Side-chain choices for a minibinder against a putative restriction endonuclease

The surface this binder covers consists of a strand, a helical stretch and neighbouring loops on a putative restriction endonuclease domain-containing protein from Actinomycetes. The 64-residue binder pairs its third strand with the target's strand and rests its second helix against the helical stretch.

Target sequence: MSAVSTAKSPDVLGLPRGRPLTAADLERMPDDGHRYELIDGTLIVTPAPRIRHQDVVGGVHLALRAAVPSHLKVLLAPTDVVLADDTVLQPDLLVAPRDAFTERNLPTAPLLAVEILSPSTRSIDLILKRDRLARAGCRHYWVVDPDVPEVQAWTLDGDAYRETGHATGDDTLALEEPFAVTLTPSALLDD

Starting binder: MTVEELRERIIKDFKKVTPNPEVEVKDAYFDENGEPYAKVYLYDEDVVIYVAPEALKLLLNSPI

Backbone model:
């Protein structure tokens, strides 16, 4: 028997059976380099990001920081966005009013959340996270696919997101909300 | 719906949004109240999702 093959994974380490999980359940997760997120009691475990993901995070961060008004704060993951006892997200980037943060987290929807895709997390970002952020009142949601490259942007209109921007490759996307930002998908890659 | 039908539906819906996905559903079941649960593996990144009923309802009914 291989000791590796019998090591407990997060999915068996004392997790409650047959009930939605909570933030208290997240506190029992190991510090093992994975990202642990919770959406309406569903636990999502993802690996550490690839370098290309980090390049795009850096590019978006520079674009946001160059343009962000002084009353707003731009942060990177890991930053807990605590929306309910059963919902804790860590967007790759977020923007929120400076006075919305506690010492340790953001206990409300951000003004902007940004997710950088990988193939394995695409349905999470486009279905689960987008829906949950809309229900929480997160005004703006961007998704960046580094492999196209592509930027898609949505803004909340009533109860649902309306697409407000989309660009690929060397095309320029000029967004006006949450504040004026110009993005070129290929320029977000650090080459 | 049977457990096998639940498994097949989850796989189908994940494949709608992920190019060339490798999706495996393990430990799918319905609790005593008929609420569905599942564990979903996305192999290309070793992502594991412990899906509770609210998320399954969204995934199974969501258009892209």
């Amino acid at each position: 028997m291989s000791a590796v093959s019998t090591a407990k994974s997060p999915d068996v380490l004392g997790l409650p059976r047959g009930r939605p999980l909570t933030a208290a359940d997240l506190e029992r997760m190991p510090d093992d380099g994975h990202r642990y997120e919770l959406i309406d009691g569903t636990l999502i475990v993802t690996p550490a990001p690839r370098i290309r993901h980090q390049d795009v995070v850096g590019g978006v961060h520079l674009a946001l920081r160059a343009a962000v008004p002084s009353h707003l704060k731009v942060l990177l993951a890991p930053t807990d966005v605590v929306l309910a006892d059963d919902t804790v997200l860590q967007p790759d980037l977020l923007v929120a009013p400076r006075d919305a943060f506690t010492e340790r987290n953001l206990p409300t929807a951000p003004l902007l959340a940004v997710e950088i895709l990988s193939p394995s997390t695409r349905s999470i970002d486009l279905i689960l996270k987008r829906d949950r952020l809309a229900r929480a009142g997160c005004r703006h949601y961007w998704v960046v696919d580094p492999d196209v490259p592509e930027v898609q942007a949505w803004t909340l209109d009533g109860d649902a997101y309306r697409e407000t921007g989309h660009a690929t490759g060397d095309d320029t996307l000029a967004l006006e909300e949450p504040f004026a930002v110009t993005l070129t998908p290929s320029a977000l890659l650090d080459d | 719906m049977t457990v096998e039908e639940l498994r097949e539906r989850i796989i189908k819906d994940f494949k709608k949004v992920t190019p060339n996905p490798e999706v495996e559903v393990k430990d799918a079941y319905f609790d005593e109240n008929g609420e569905p649960y599942a564990k979903v593996y996305l192999y290309d990144e070793d992502v594991v999702i412990y899906v509770a009923p609210e998320a399954l309802k969204l995934l199974l009914n969501s258009p892209i």

All structures and binding outcomes here are computed predictions, not measurements. Each round makes one or two substitutions in the working design, the best binder so far.

1. In the binder's second helix, L59 rests against target I127 and L128. What's the binding verdict on L to F at position 59? Favorable: predicted binding is much stronger, and F59 enters the working design. It meets the same two residues, so its larger ring probably covers this hydrophobic patch more fully. Elsewhere, binder Y50 gains contact with target V12.

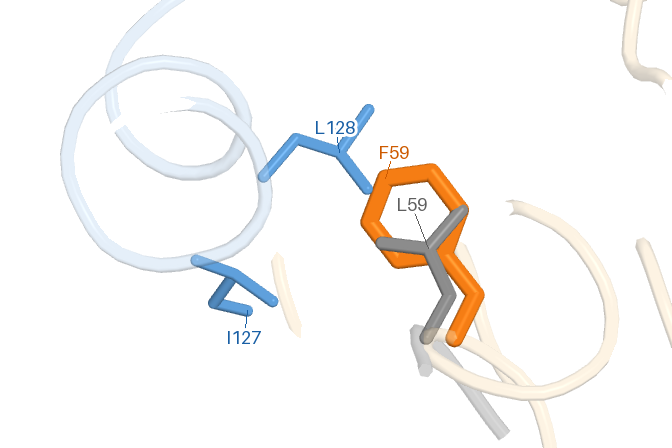
L to F at position 59, with the old side chain gray, the new one orange, and target I127 and L128 blue. Only one of the repeated predictions is pictured each time, with dashes for its possible hydrogen bonds; the text follows the consensus of the predictions, so the two can differ.

2. Binder V51, on the third strand, only grazes target T42. Should V to F at position 51 be a priority when choosing binders to make? Yes, modelled binding rises sharply, and the substitution is kept. The ring lightly touches target T42 and L128, while binder E54 gains a salt bridge to target R135. Such light contact hardly explains the gain, though the ring may help seat the adjoining helix.

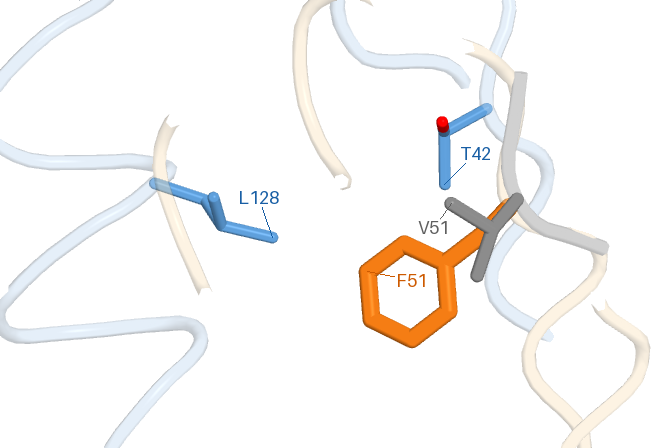
V to F at position 51, beside target T42 and L128.

3. On the second strand, binder Y41 brushes target A7, K8, S9 and D11. How does Y to I at position 41 look for binding? Unremarkable, with predicted binding about the same, so Y41 stays. The smaller side chain has no lasting target contact, suggesting that those glancing touches contribute little.

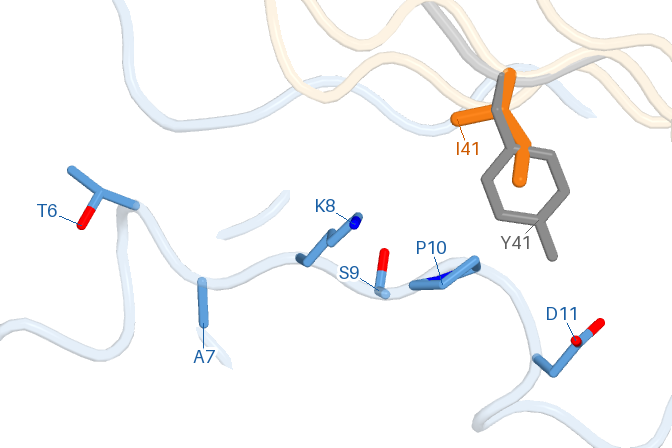
Y to I at position 41, near target T6 through D11.

4. Binder E54, in the second helix, forms a salt bridge with target R135 but lies against the negatively charged target D40. What's the verdict on E to K at position 54? Indifferent: no real change is predicted, and E54 stays. The lysine still touches target D40 and now has a like charge nearby in target R135, perhaps trading one repulsion for another.

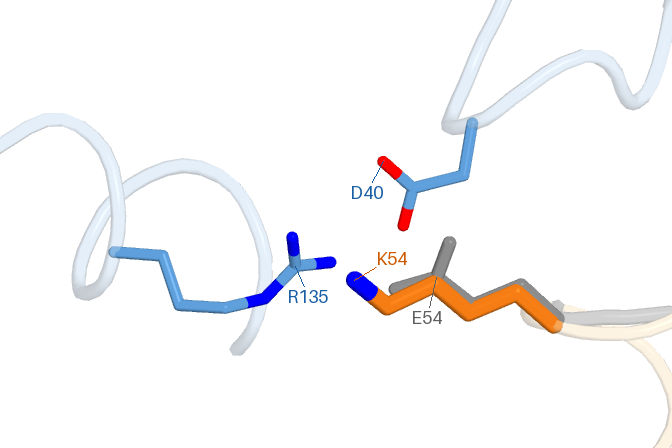
E to K at position 54, with target D40 and R135.

5. In a binder loop, A52 nestles against target P20 and G41, and its backbone hydrogen-bonds to target T42. Does A to S at position 52 deserve priority? No, expected binding falls, and A52 stays. Serine keeps those contacts and adds hydrogen bonds to target T42 and the backbone of target D40. These may not repay the cost of stripping water from a hydroxyl in a snug site.

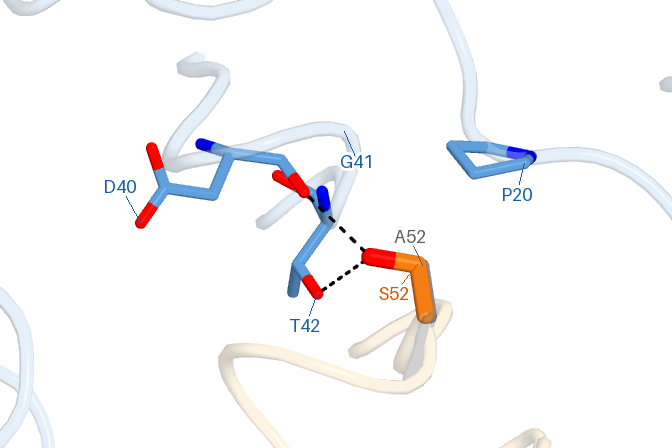
A to S at position 52, among target P20, D40, G41 and T42.

6. Binder K39, on the second strand, forms a salt bridge with target D11, while binder A52 sits against target P20 and G41. How do K to E at position 39 and A to N at position 52 look together? Poor; predicted binding deteriorates greatly, and neither is kept. Binder E39 touches target P10 but loses the bridge, and binder N52 exchanges its packing for hydrogen bonds to target D40 and T42. The bridge from binder E54 to target R135 also disappears. Either substitution, or both, could be responsible.

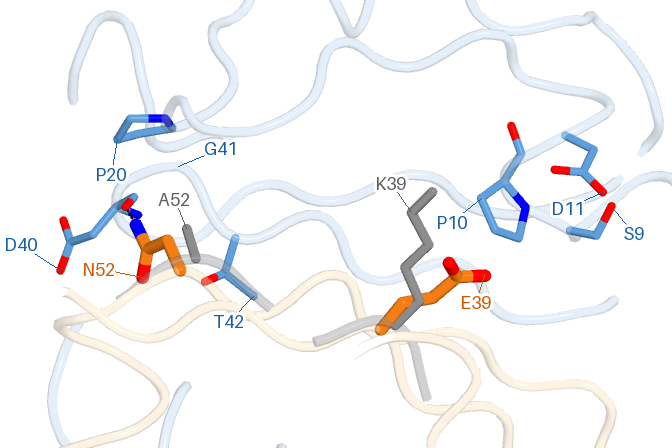
K to E at position 39 and A to N at position 52, with target P10, D11, P20 and D40 through T42.

7. Binder Y37, on the second strand, lies on target G18 and R19 and hydrogen-bonds to that glycine's backbone. What's the verdict on Y to R at position 37? Unfavorable: modelled binding is weaker, so Y37 stays. Arginine finds no stable partner on the target. A flat ring with a hydroxyl probably suits this loop better than a flexible, positive side chain.

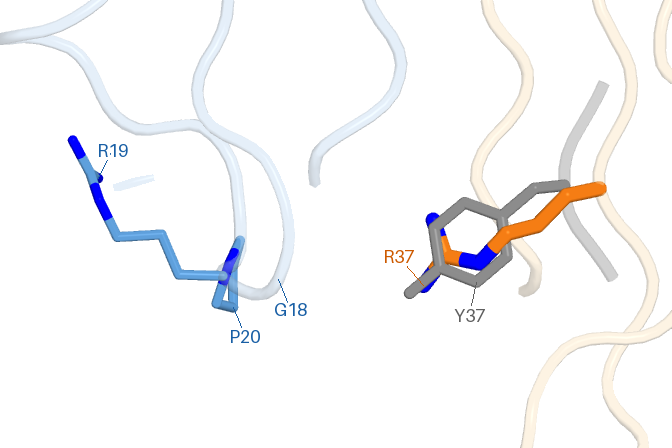
Y to R at position 37, beside target G18, R19 and P20.

8. From the first strand, binder Y29 leans on target R17 and hydrogen-bonds to the backbone of target G18. Should Y to E at position 29 be prioritized? No, predicted binding falls, and Y29 stays. Glutamate makes no persistent contact despite the nearby arginine, and binder Y37 loses part of its hold on the same loop. The two tyrosines may support each other.

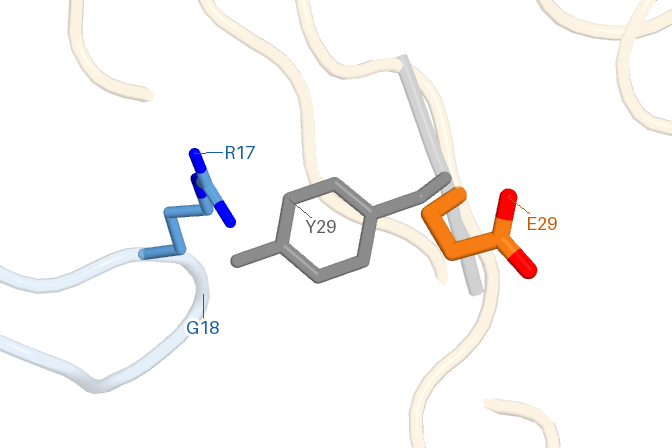
Y to E at position 29, beside target R17 and G18.

9. In the second helix, binder A55 contacts target T42 and L128. How does A to L at position 55 look? Unremarkable, with computed binding essentially unchanged, so A55 stays. Leucine also reaches target I39, but the binder shifts and its contacts around target S120 rearrange, possibly offsetting the extra packing.

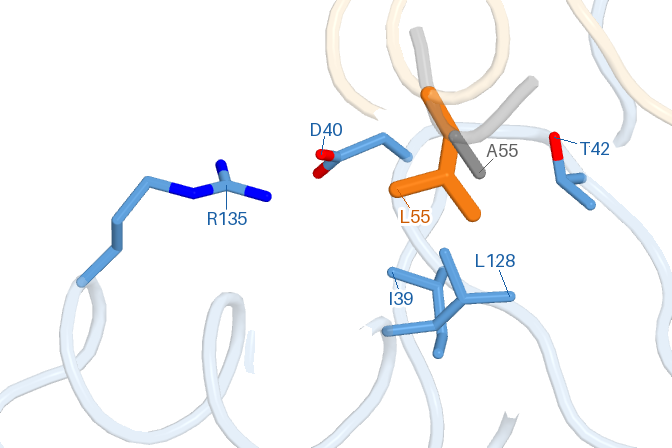
A to L at position 55, with target I39, T42 and L128.

10. Binder P21 sits in a loop without consistently touching the target. What's the verdict on P to L at position 21? Favorable: predicted binding is stronger, and L21 joins the working design. It settles against target S120, while binder F14 and V17 gain contacts with target S123 and R122, respectively. A few contacts are lost elsewhere, but better coverage of this end of the target helix plausibly outweighs them.

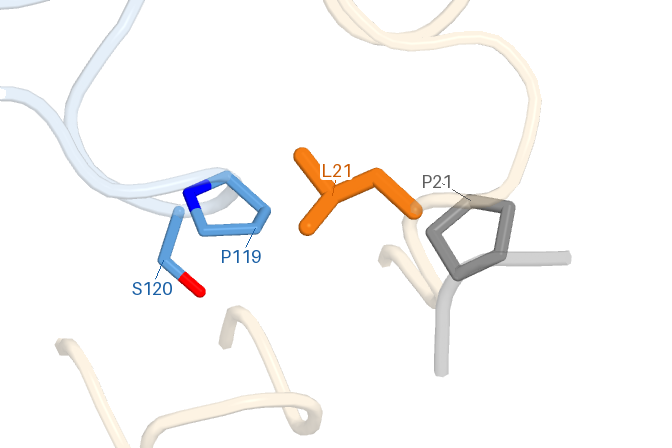
P to L at position 21, near target P119 and S120.

11. At the binder's tail, I64 rests on target I127. Is I to L at position 64 worth prioritizing? Not particularly; expected binding is about the same, and I64 stays. Leucine only skims that residue, suggesting that the exact fit here matters little.

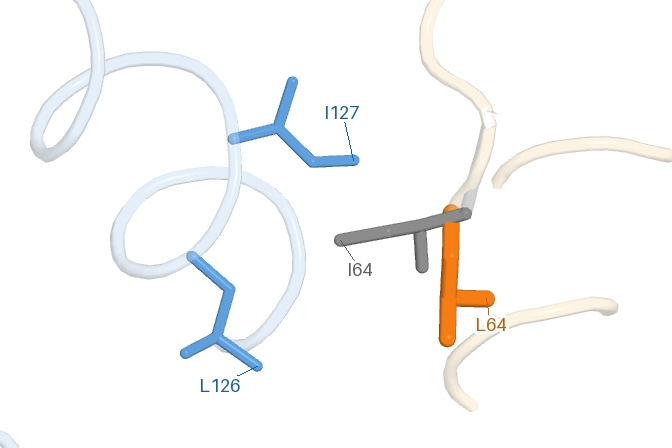
I to L at position 64, beside target L126 and I127.

12. Binder E54 still touches target D40 and bridges to target R135. How does E to H at position 54 look? Unremarkable, with no real change in modelled binding, so E54 stays. Histidine keeps the first contact and gives up the bridge, a loss that relief from charge repulsion may balance.

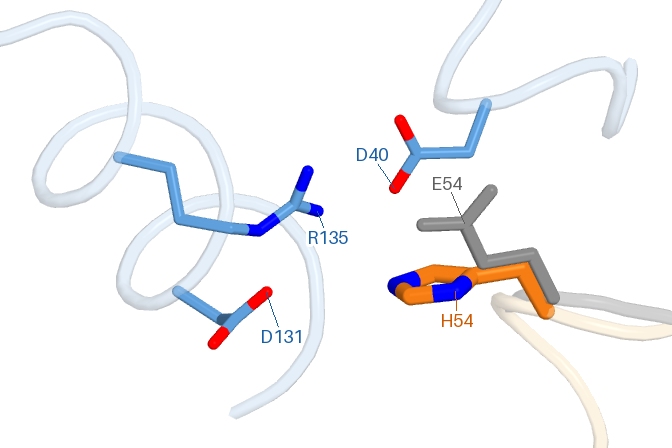
E to H at position 54, with target D40, D131 and R135.

13. Neither D13, in the binder's first helix, nor Y43, in a binder loop, has a lasting target contact. What's the verdict on D to K at position 13 with Y to P at position 43? Favorable: predicted binding is stronger, and both are kept. Binder K13 just brushes target I127, binder P43 makes no regular contact, and binder F59 picks up packing against target S123 and L128. The direct contacts do not explain the gain. Proline might stiffen the loop, but neither substitution can be credited alone.

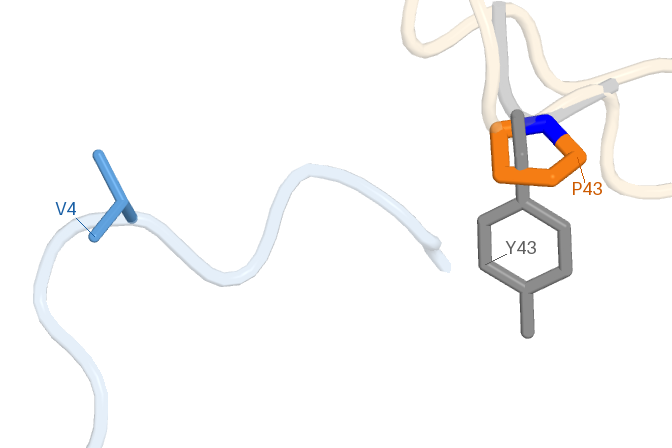
Y to P at position 43, with target V4.

14. On the third strand, binder V48 touches target K8 and pairs backbones with target V45. Does V to M at position 48 merit priority? There is no particular reason to choose it; computed binding holds level, and V48 stays. Methionine loses the side-chain contact but keeps the backbone hydrogen bond, which probably matters more here.

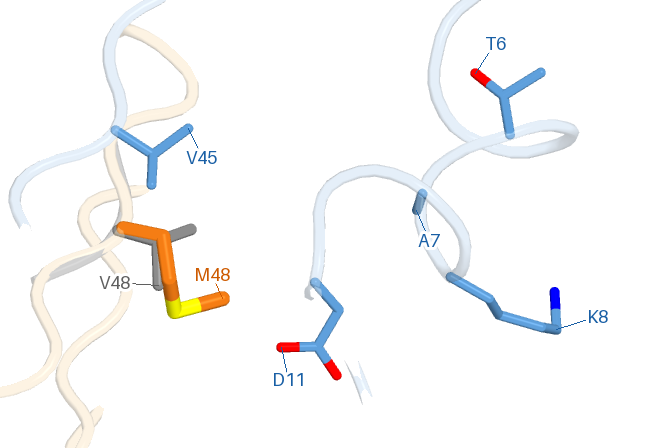
V to M at position 48, with target K8 and V45.

15. Binder E54 bridges to target R135 while lying near two acidic target residues, D40 and D86. How does E to T at position 54 look? Unremarkable, with predicted binding much the same, so E54 stays. Uncharged threonine still touches target D40, and the lost attraction and lost repulsion may cancel.

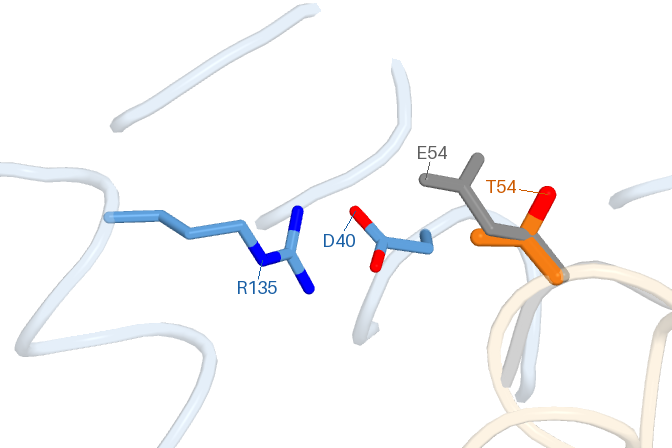
E to T at position 54, with target D40 and R135.

16. Binder E54 contacts target D40 and R135, and binder I64 lies on target I127. What's the verdict on E to K at position 54 with I to L at position 64? Indifferent: no real change is predicted, and neither is kept. The lysine touches target D40 near the like-charged target R135, and the leucine meets target L126 and I127. Both positions appear tolerant, as they do separately.

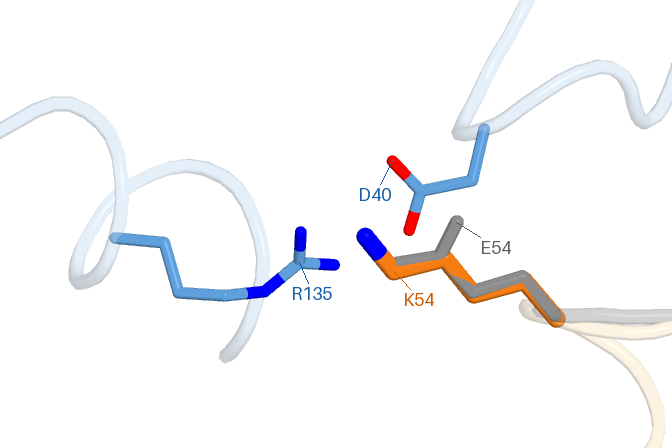
E to K at position 54, beside target D40 and R135.

The best design overall is the working design from round 13: MTVEELRERIIKKFKKVTPNLEVEVKDAYFDENGEPYAKVYLPDEDVVIYFAPEALKLFLNSPI

It carries K13, L21, P43, F51 and F59, and its predicted binding is far stronger than that of the starting binder, with a confidently modelled interface.

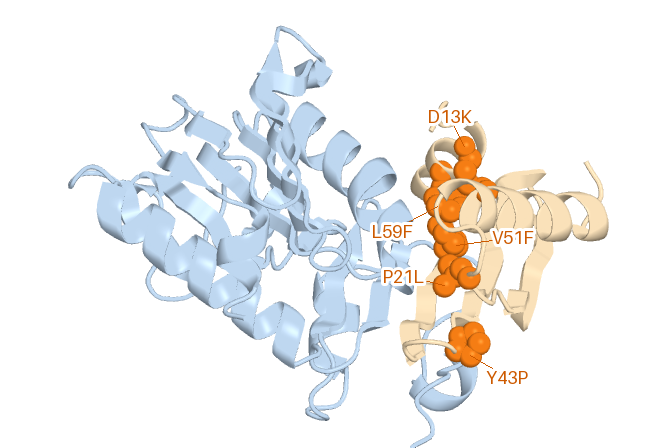
The final complex, with the target pale blue, the binder pale orange and the side chains that differ from the start as orange spheres.

For this target, the predictions favor large hydrophobic side chains facing the helical stretch: binder F59 against target I127 and L128, binder F51 near target L128, and binder L21 against target S120. Binder V48 and Y50 supply backbone pairing with target V45 and L43. The models also favor tyrosines at binder positions 29 and 37 for the loop around target G18, and a small, nonpolar alanine at binder position 52. Binder K13 and P43 are supported only as a pair.

The choices to avoid, by these predictions, are charged replacements for those two tyrosines and polar side chains at binder position 52, even ones that add hydrogen bonds. Binder positions 41, 48, 54, 55 and 64 accept the substitutions tried with no expected gain.